The target was EngB, a probable GTP-binding protein from Bacillota. Its site was a mostly helical surface bordered by loops, where aromatic and aliphatic side chains lay among lysines and acidic residues.

Target sequence: MRFDNGVFELAAGRSGQLPAGDLPEIVFSGKSNVGKSSLINKLLNRKNLARVSATPGKTATINFYRLDQARLVDLPGYGYAKVSLAEKKRWAELVEGYFQQERNLALVVQLVDMRHPPTKDDLHMIEFLCDGGFPFLVALTKSDKLNQTERRQRLAALEEAFSDYEGLRLIPFSSVTGEGVEELREILSSVAEEPEELG

Starting minibinder, 85 residues: GEIQRLKNEFKSILGNAKSPEEALRKLQGLEPKVEAALARQKAALAAETSGRRRKAIRKAIRQLKYLLFFTQFVIVSQEEIIAAR

Predicted complex (target, then binder):
Amino acid sequence: MRFDNGVFELAAGRSGQLPAGDLPEIVFSGKSNVGKSSLINKLLNRKNLARVSATPGKTATINFYRLDQARLVDLPGYGYAKVSLAEKKRWAELVEGYFQQERNLALVVQLVDMRHPPTKDDLHMIEFLCDGGFPFLVALTKSDKLNQTERRQRLAALEEAFSDYEGLRLIPFSSVTGEGVEELREILSSVAEEPEELG
Amino acid sequence: GEIQRLKNEFKSILGNAKSPEEALRKLQGLEPKVEAALARQKAALAAETSGRRRKAIRKAIRQLKYLLFFTQFVIVSQEEIIAAR
């Protein structure tokens, strides 16, 4: 699958605005400021196509990017403390609407900042994905911020933290160095082209 | 029904709470109600043999799982706000 011809398709502020679920969808999830937009831009070899979807003072949206054979679905970031309860309620309704629709959800790329233990929100999101039977992997962002010793220690701790999730892939990623970019592109191409007969 | 009532309670808490402490307390009260409703639906699924009724129960379970997730998510948010003071 080509990644360099991706285009912004639309932004949905409410679940009634979601496009038809006729293509394989790859969903990006993560805490605000985890580097989700940078990861998407790096995957697409673009500088500014993807934008922060949850910004203070702005309405959160689900952003869709169209590739030849798939959509990238950028969920609004969670856990941003400055967002009002009213906006958290709207966020909940939007994201619930997405996961409740009949969609071709091929994979969730769950972003976790590699520099820190997973947050409670990260763990709640991972539990939700597992319980719902959604296929997912974990992209460990900002891997370039760690030296070799820190990287080794952090990866071992993350593997332990996720040890109950049999077969879960943890992929170190850096939009700065390009670590993990080709591995993610290969996985995304595979799930976008794979028949869905087994789920 | 029960699920819509629980969803309405969640929305009401988020729309009407006047402090992070009030929101947290009310959401912590809501969470076990959602857990109990989920447990009842899982038990109902285990006992049900009609394909149509099983499909409806599975839909109810998904709705309650989403509500539980969002309830927990906002609980963490309010805990973080309180801790930052």

Every structure and binding outcome here was computed with a structure prediction model, and none was measured. The starting design, which met the target through its first and third helices, served as the initial running best.

The first design carried p.Val76Glu, on binder helix 3, where valine had rested against the target's Lys120 and Asp121. Predicted affinity was lower, and the model could not place the binder with confidence. A carboxylate so near Asp121 may have been repelled.

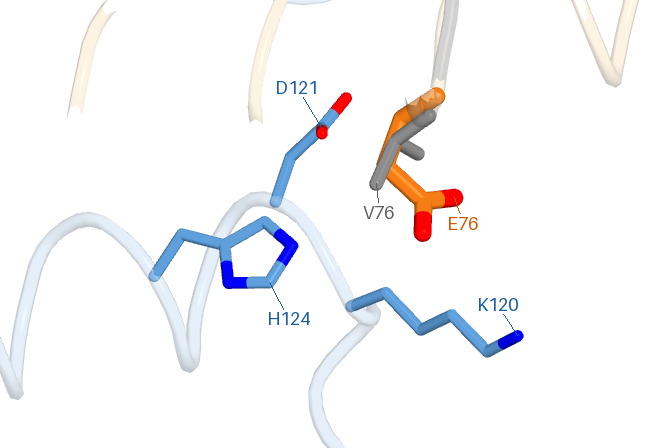
The change p.Val76Glu, with the old side chain in gray, the new one in orange, and target Lys120, Asp121 and His124 in blue. These views use one predicted model apiece and draw its polar contacts as dashes; the text follows the consensus of the predictions, so the two can differ.

On the same helix, p.Phe73Asp replaced a ring that touched target Tyr78, Trp91 and Asp121. This design performed about as well as the running best in silico. The aspartate kept the Trp91 contact, formed a salt bridge with target Lys88 and hydrogen bonded to the Gly79 backbone. Those gains were perhaps offset by the nearby negative charge of Asp121 and by binder Ser77 losing its hold on Lys88.

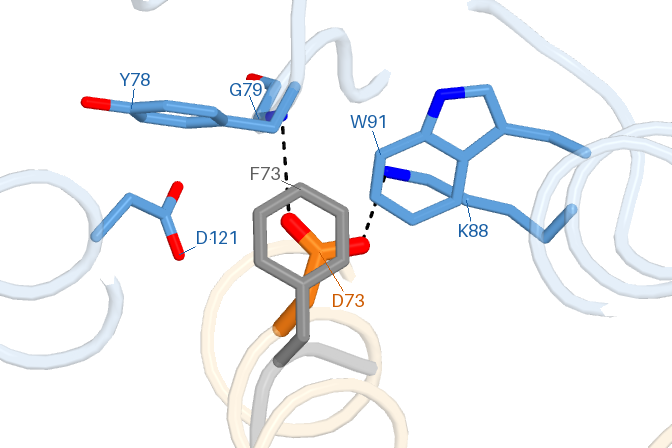
The change p.Phe73Asp among target Tyr78, Gly79, Lys88, Trp91 and Asp121.

The change p.Phe69Lys altered a helix 3 residue nestled among target Trp91, His124, Met125 and Phe128. It was predicted to weaken binding greatly, and no reliable pose emerged. The likely cost was putting a charge into a largely nonpolar pocket that a ring had filled.

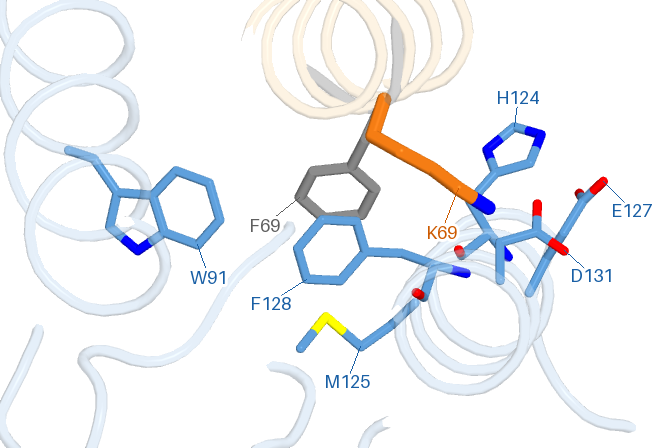
The p.Phe69Lys variant laid onto the earlier pose, with target Trp91, His124, Met125 and Phe128.

With p.Val76Ile, the valine beside target Lys120 and Asp121 grew by one carbon. Predicted affinity was essentially unchanged. Isoleucine leaned on target His124 instead, which also picked up contacts from binder Phe69 and Phe73. The position seemed to accept either branched, nonpolar side chain, and valine was retained.

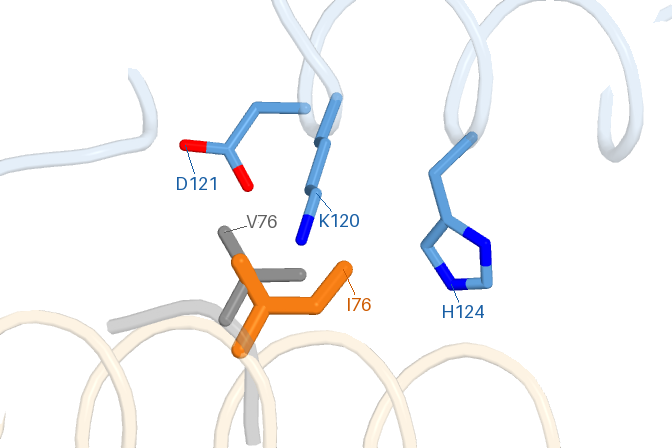
The change p.Val76Ile beside target Lys120, Asp121 and His124.

Next came p.Tyr66His, on helix 3. The tyrosine had lain against target Glu96, Phe99, Gln100 and Phe128, with a hydrogen bond to the Phe99 backbone. The design underperformed in silico, and its placement was uncertain. The smaller, more polar histidine probably could not span the same surface.

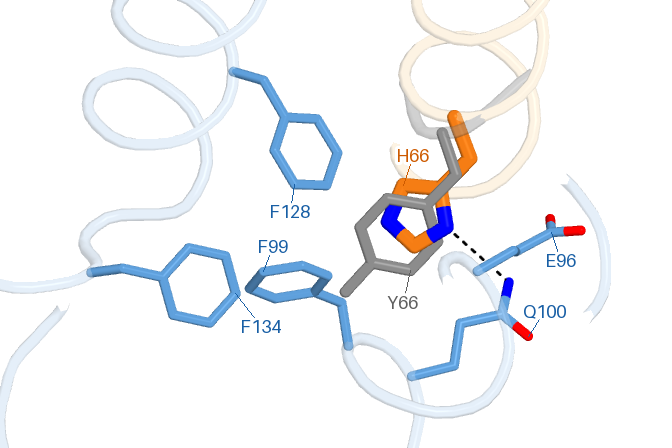
The change p.Tyr66His near target Glu96, Phe99, Gln100 and Phe128.

In p.Tyr66Asp, the same tyrosine, with its broad packing and its bond to target Phe99, gave way to a short acid. By the model, this design was less likely to bind. It had no dependable pose to inspect, but lost ring packing and repulsion from target Glu96 were plausible causes.

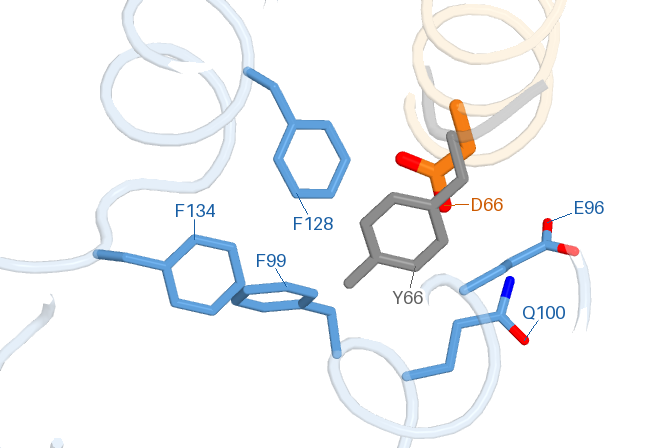
The change p.Tyr66Asp near target Glu96, Phe99, Gln100 and Phe128.

Toward the end of helix 3, p.Glu80Asp shortened an acidic side chain that sat near the similarly charged target Asp121. The change was predicted to destabilize the complex. Aspartate made no consistent contact with the target, so the contacts did not explain the loss.

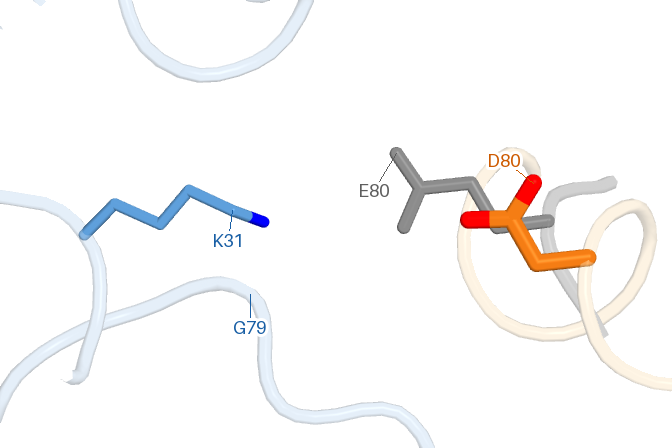
The change p.Glu80Asp with target Lys31 and Gly79.

The change p.Val74Thr swapped a methyl for a hydroxyl where helix 3 leaned on target Lys88. Predicted affinity fell, and the binding arrangement became uncertain. Because valine and threonine are similar in shape, the result suggested a need for nonpolar character here.

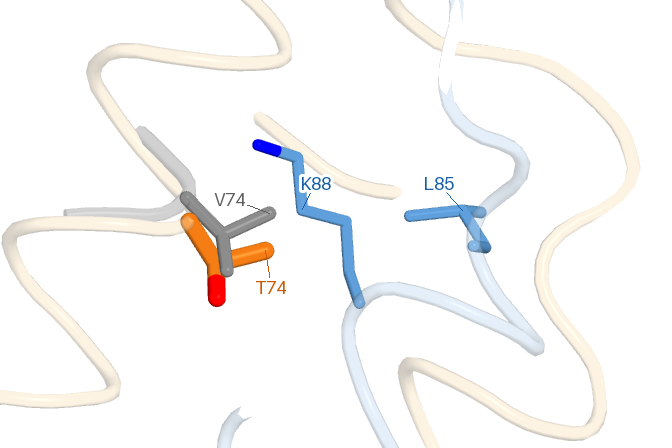
The change p.Val74Thr beside target Leu85 and Lys88.

Another design introduced p.Gln78Arg at a helix 3 glutamine that only grazed target Leu85 and Lys88. The model judged it much less likely to bind and gave no trustworthy pose. Repulsion from Lys88 was possible, although such light contacts hardly accounted for so large a drop.

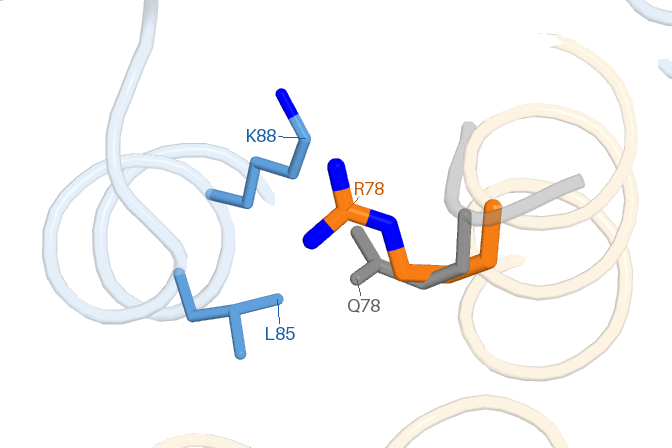
The p.Gln78Arg variant laid onto the earlier pose, with target Leu85 and Lys88.

With p.Phe73Leu, an aliphatic side chain replaced the ring lying against target Tyr78, Trp91 and Asp121. Predicted affinity was higher, and this design became the running best. Leucine kept the contacts with Tyr78 and Asp121, while binder Ser77 lost its hydrogen bond to target Lys88. A smaller side chain that was still nonpolar may simply have fitted better.

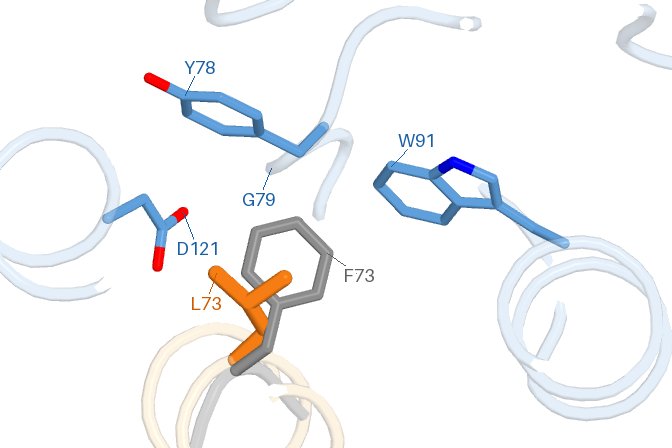
The change p.Phe73Leu among target Tyr78, Gly79, Trp91 and Asp121.

On that background, p.Gln78Val replaced a glutamine that now brushed only target Leu85. The design underperformed by a wide margin in silico and could not be placed reliably. Valine favors helices less than glutamine does, but arginine had also fared poorly, and the contacts left this position's sensitivity unexplained.

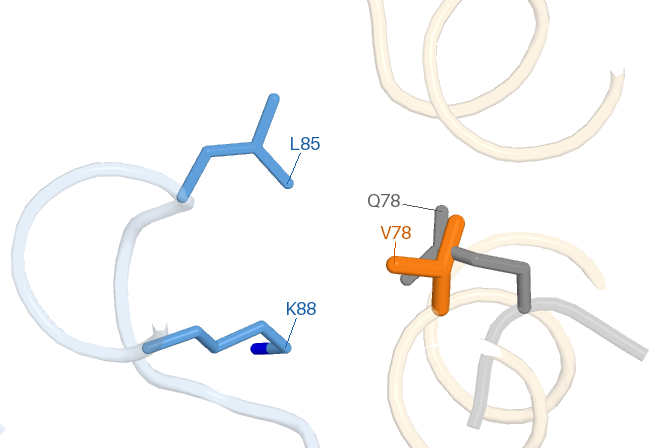
The change p.Gln78Val beside target Leu85 and Lys88.

The change p.Ser77Phe put a large ring on helix 3 where serine had touched target Lys88. It was predicted to destabilize the complex severely. The model found no convincing pose, possibly because the gap between the proteins was too narrow there for phenylalanine.

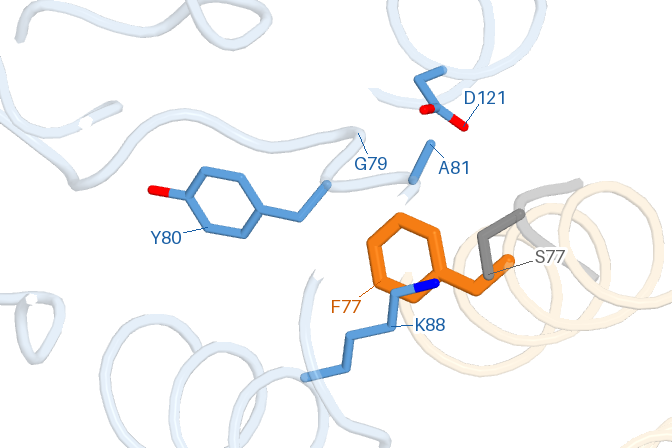
The change p.Ser77Phe near target Gly79, Tyr80, Ala81, Lys88 and Asp121.

In the middle of helix 3, p.Phe70Val shrank a side chain that lay across target Ala92, Val95 and Glu96. This was predicted to strengthen binding greatly, and the change joined Leu73 in the running best. Valine touched only Ala92. Meanwhile binder Tyr66 left target Phe99 and Gln100, settled against Ala92 and Val95, and hydrogen bonded to the Ala92 backbone. Removing one ring apparently made room for its neighbor to sit better.

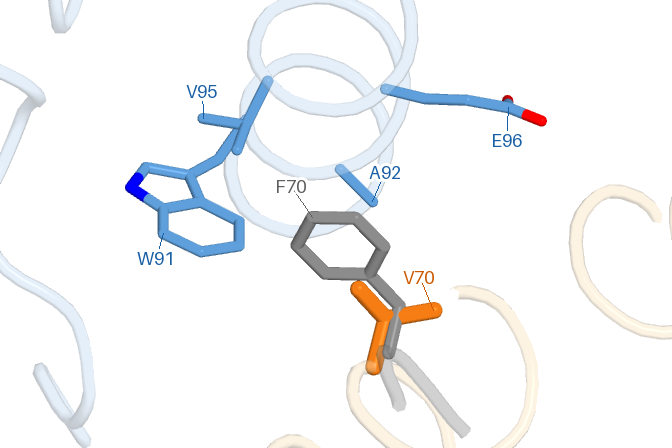
The change p.Phe70Val against target Trp91, Ala92, Val95 and Glu96.

Then p.Leu73Arg placed a positive charge where leucine, by this stage, touched target Tyr78, Trp91 and Asp121. Predicted affinity was far lower, even though arginine kept the aromatic contacts and formed a salt bridge with Asp121. The ion pair probably did not repay the cost of stripping water from a bulky charged group and fitting it into the interface.

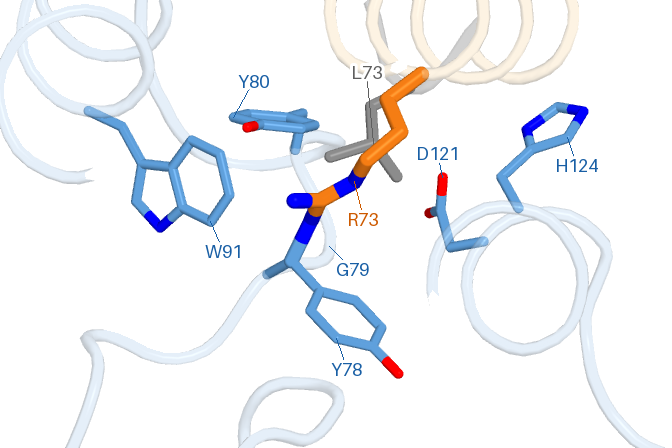
The change p.Leu73Arg among target Tyr78, Trp91 and Asp121.

The change p.Lys65Ala trimmed a helix 3 lysine that rested on target Asp131. The design strongly outperformed the running best in silico and took its place. Alanine made only glancing contact with target Phe128 and Asp131, but binder Lys42 and Ile61 now reached Asp131, and binder Arg62 hydrogen bonded to the backbone of target Gly132. The long lysine may have been keeping these neighbors away.

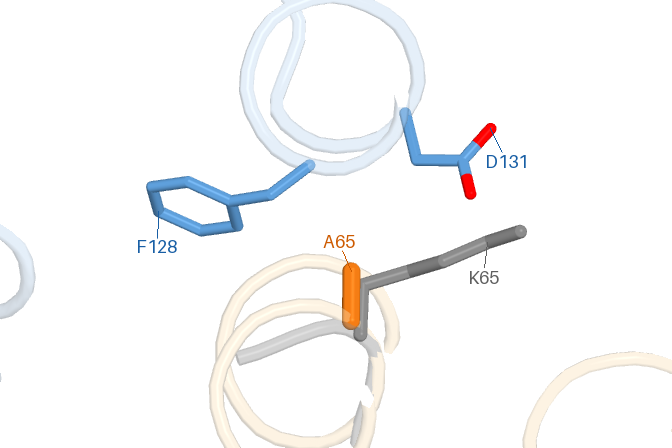
The change p.Lys65Ala beside target Phe128 and Asp131.

With p.Phe69Arg, a charged side chain replaced the ring now surrounded by target Tyr78, Trp91, His124, Met125 and Phe128. Binding was predicted to weaken. Arginine still touched His124, Met125 and Phe128 but lost Tyr78 and Trp91. As with lysine earlier, the pocket seemed to prefer an uncharged ring.

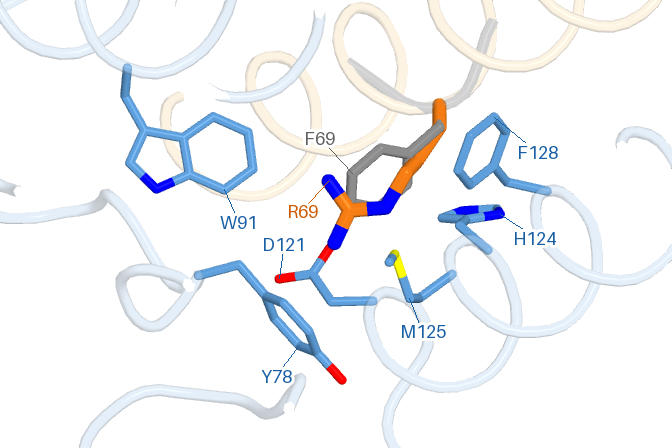
The change p.Phe69Arg among target Tyr78, Trp91, His124, Met125 and Phe128.

In p.Glu80Gly, the binder gave up a side chain that by then just skimmed target Ala81. By the model, the design was about as likely to bind, so the running best stood. Glycine had no lasting target contact, while binder Ser77 regained its hydrogen bond to target Lys88. The glutamate appeared dispensable in this background, which left the earlier aspartate result unexplained.

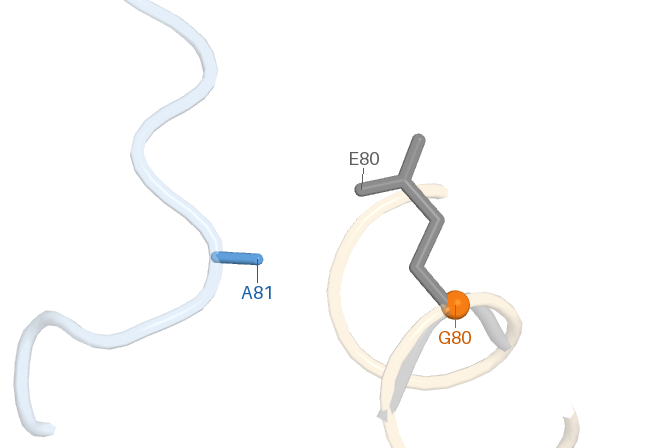
The change p.Glu80Gly near target Ala81.

On helix 1, p.Lys7Arg exchanged a lysine that formed a salt bridge with target Glu96. Predicted affinity stayed about level, and lysine was kept. Arginine made the same bridge, suggesting that either positive side chain could serve.

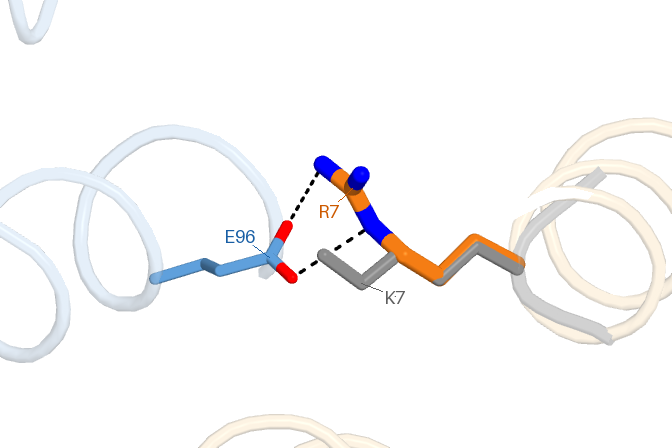
The change p.Lys7Arg opposite target Glu96.

The best design overall combined p.Lys65Ala, p.Phe70Val and p.Phe73Leu. Its predicted affinity was far higher than that of the starting design, and its interface was modelled with confidence.

Final sequence: GEIQRLKNEFKSILGNAKSPEEALRKLQGLEPKVEAALARQKAALAAETSGRRRKAIRKAIRQLAYLLFVTQLVIVSQEEIIAAR

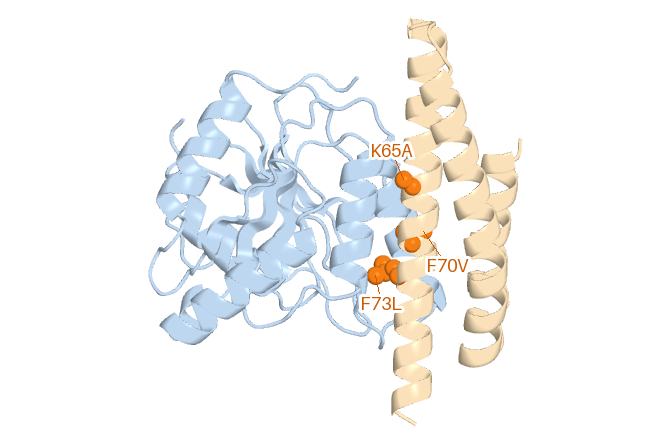
The whole final complex, with the target in pale blue, the binder in pale orange, and the side chains that differ from the start as orange spheres.

Taken together, the predictions favored an interface carried by binder helix 3 and anchored by aromatic rings: Phe69 in the pocket around target Trp91, Met125 and Phe128, and Tyr66 against target Ala92, Val95 and Glu96. Around them, the model preferred modest nonpolar side chains, with alanine at binder position 65, valine at 70 and 74, leucine at 73, and valine or isoleucine at 76. At the rim, binder Lys7, Lys11 and Lys42 paired with target Glu96, Glu93 and Asp131, respectively, although only position 7 was varied.

The predictions argued against long or bulky residues at binder positions 65, 70 and 77, positive charge at 69 and 73, histidine or aspartate at 66, and polar replacements at 74 and 76. They also favored keeping Gln78 and avoiding aspartate at 80, for reasons the contacts did not reveal.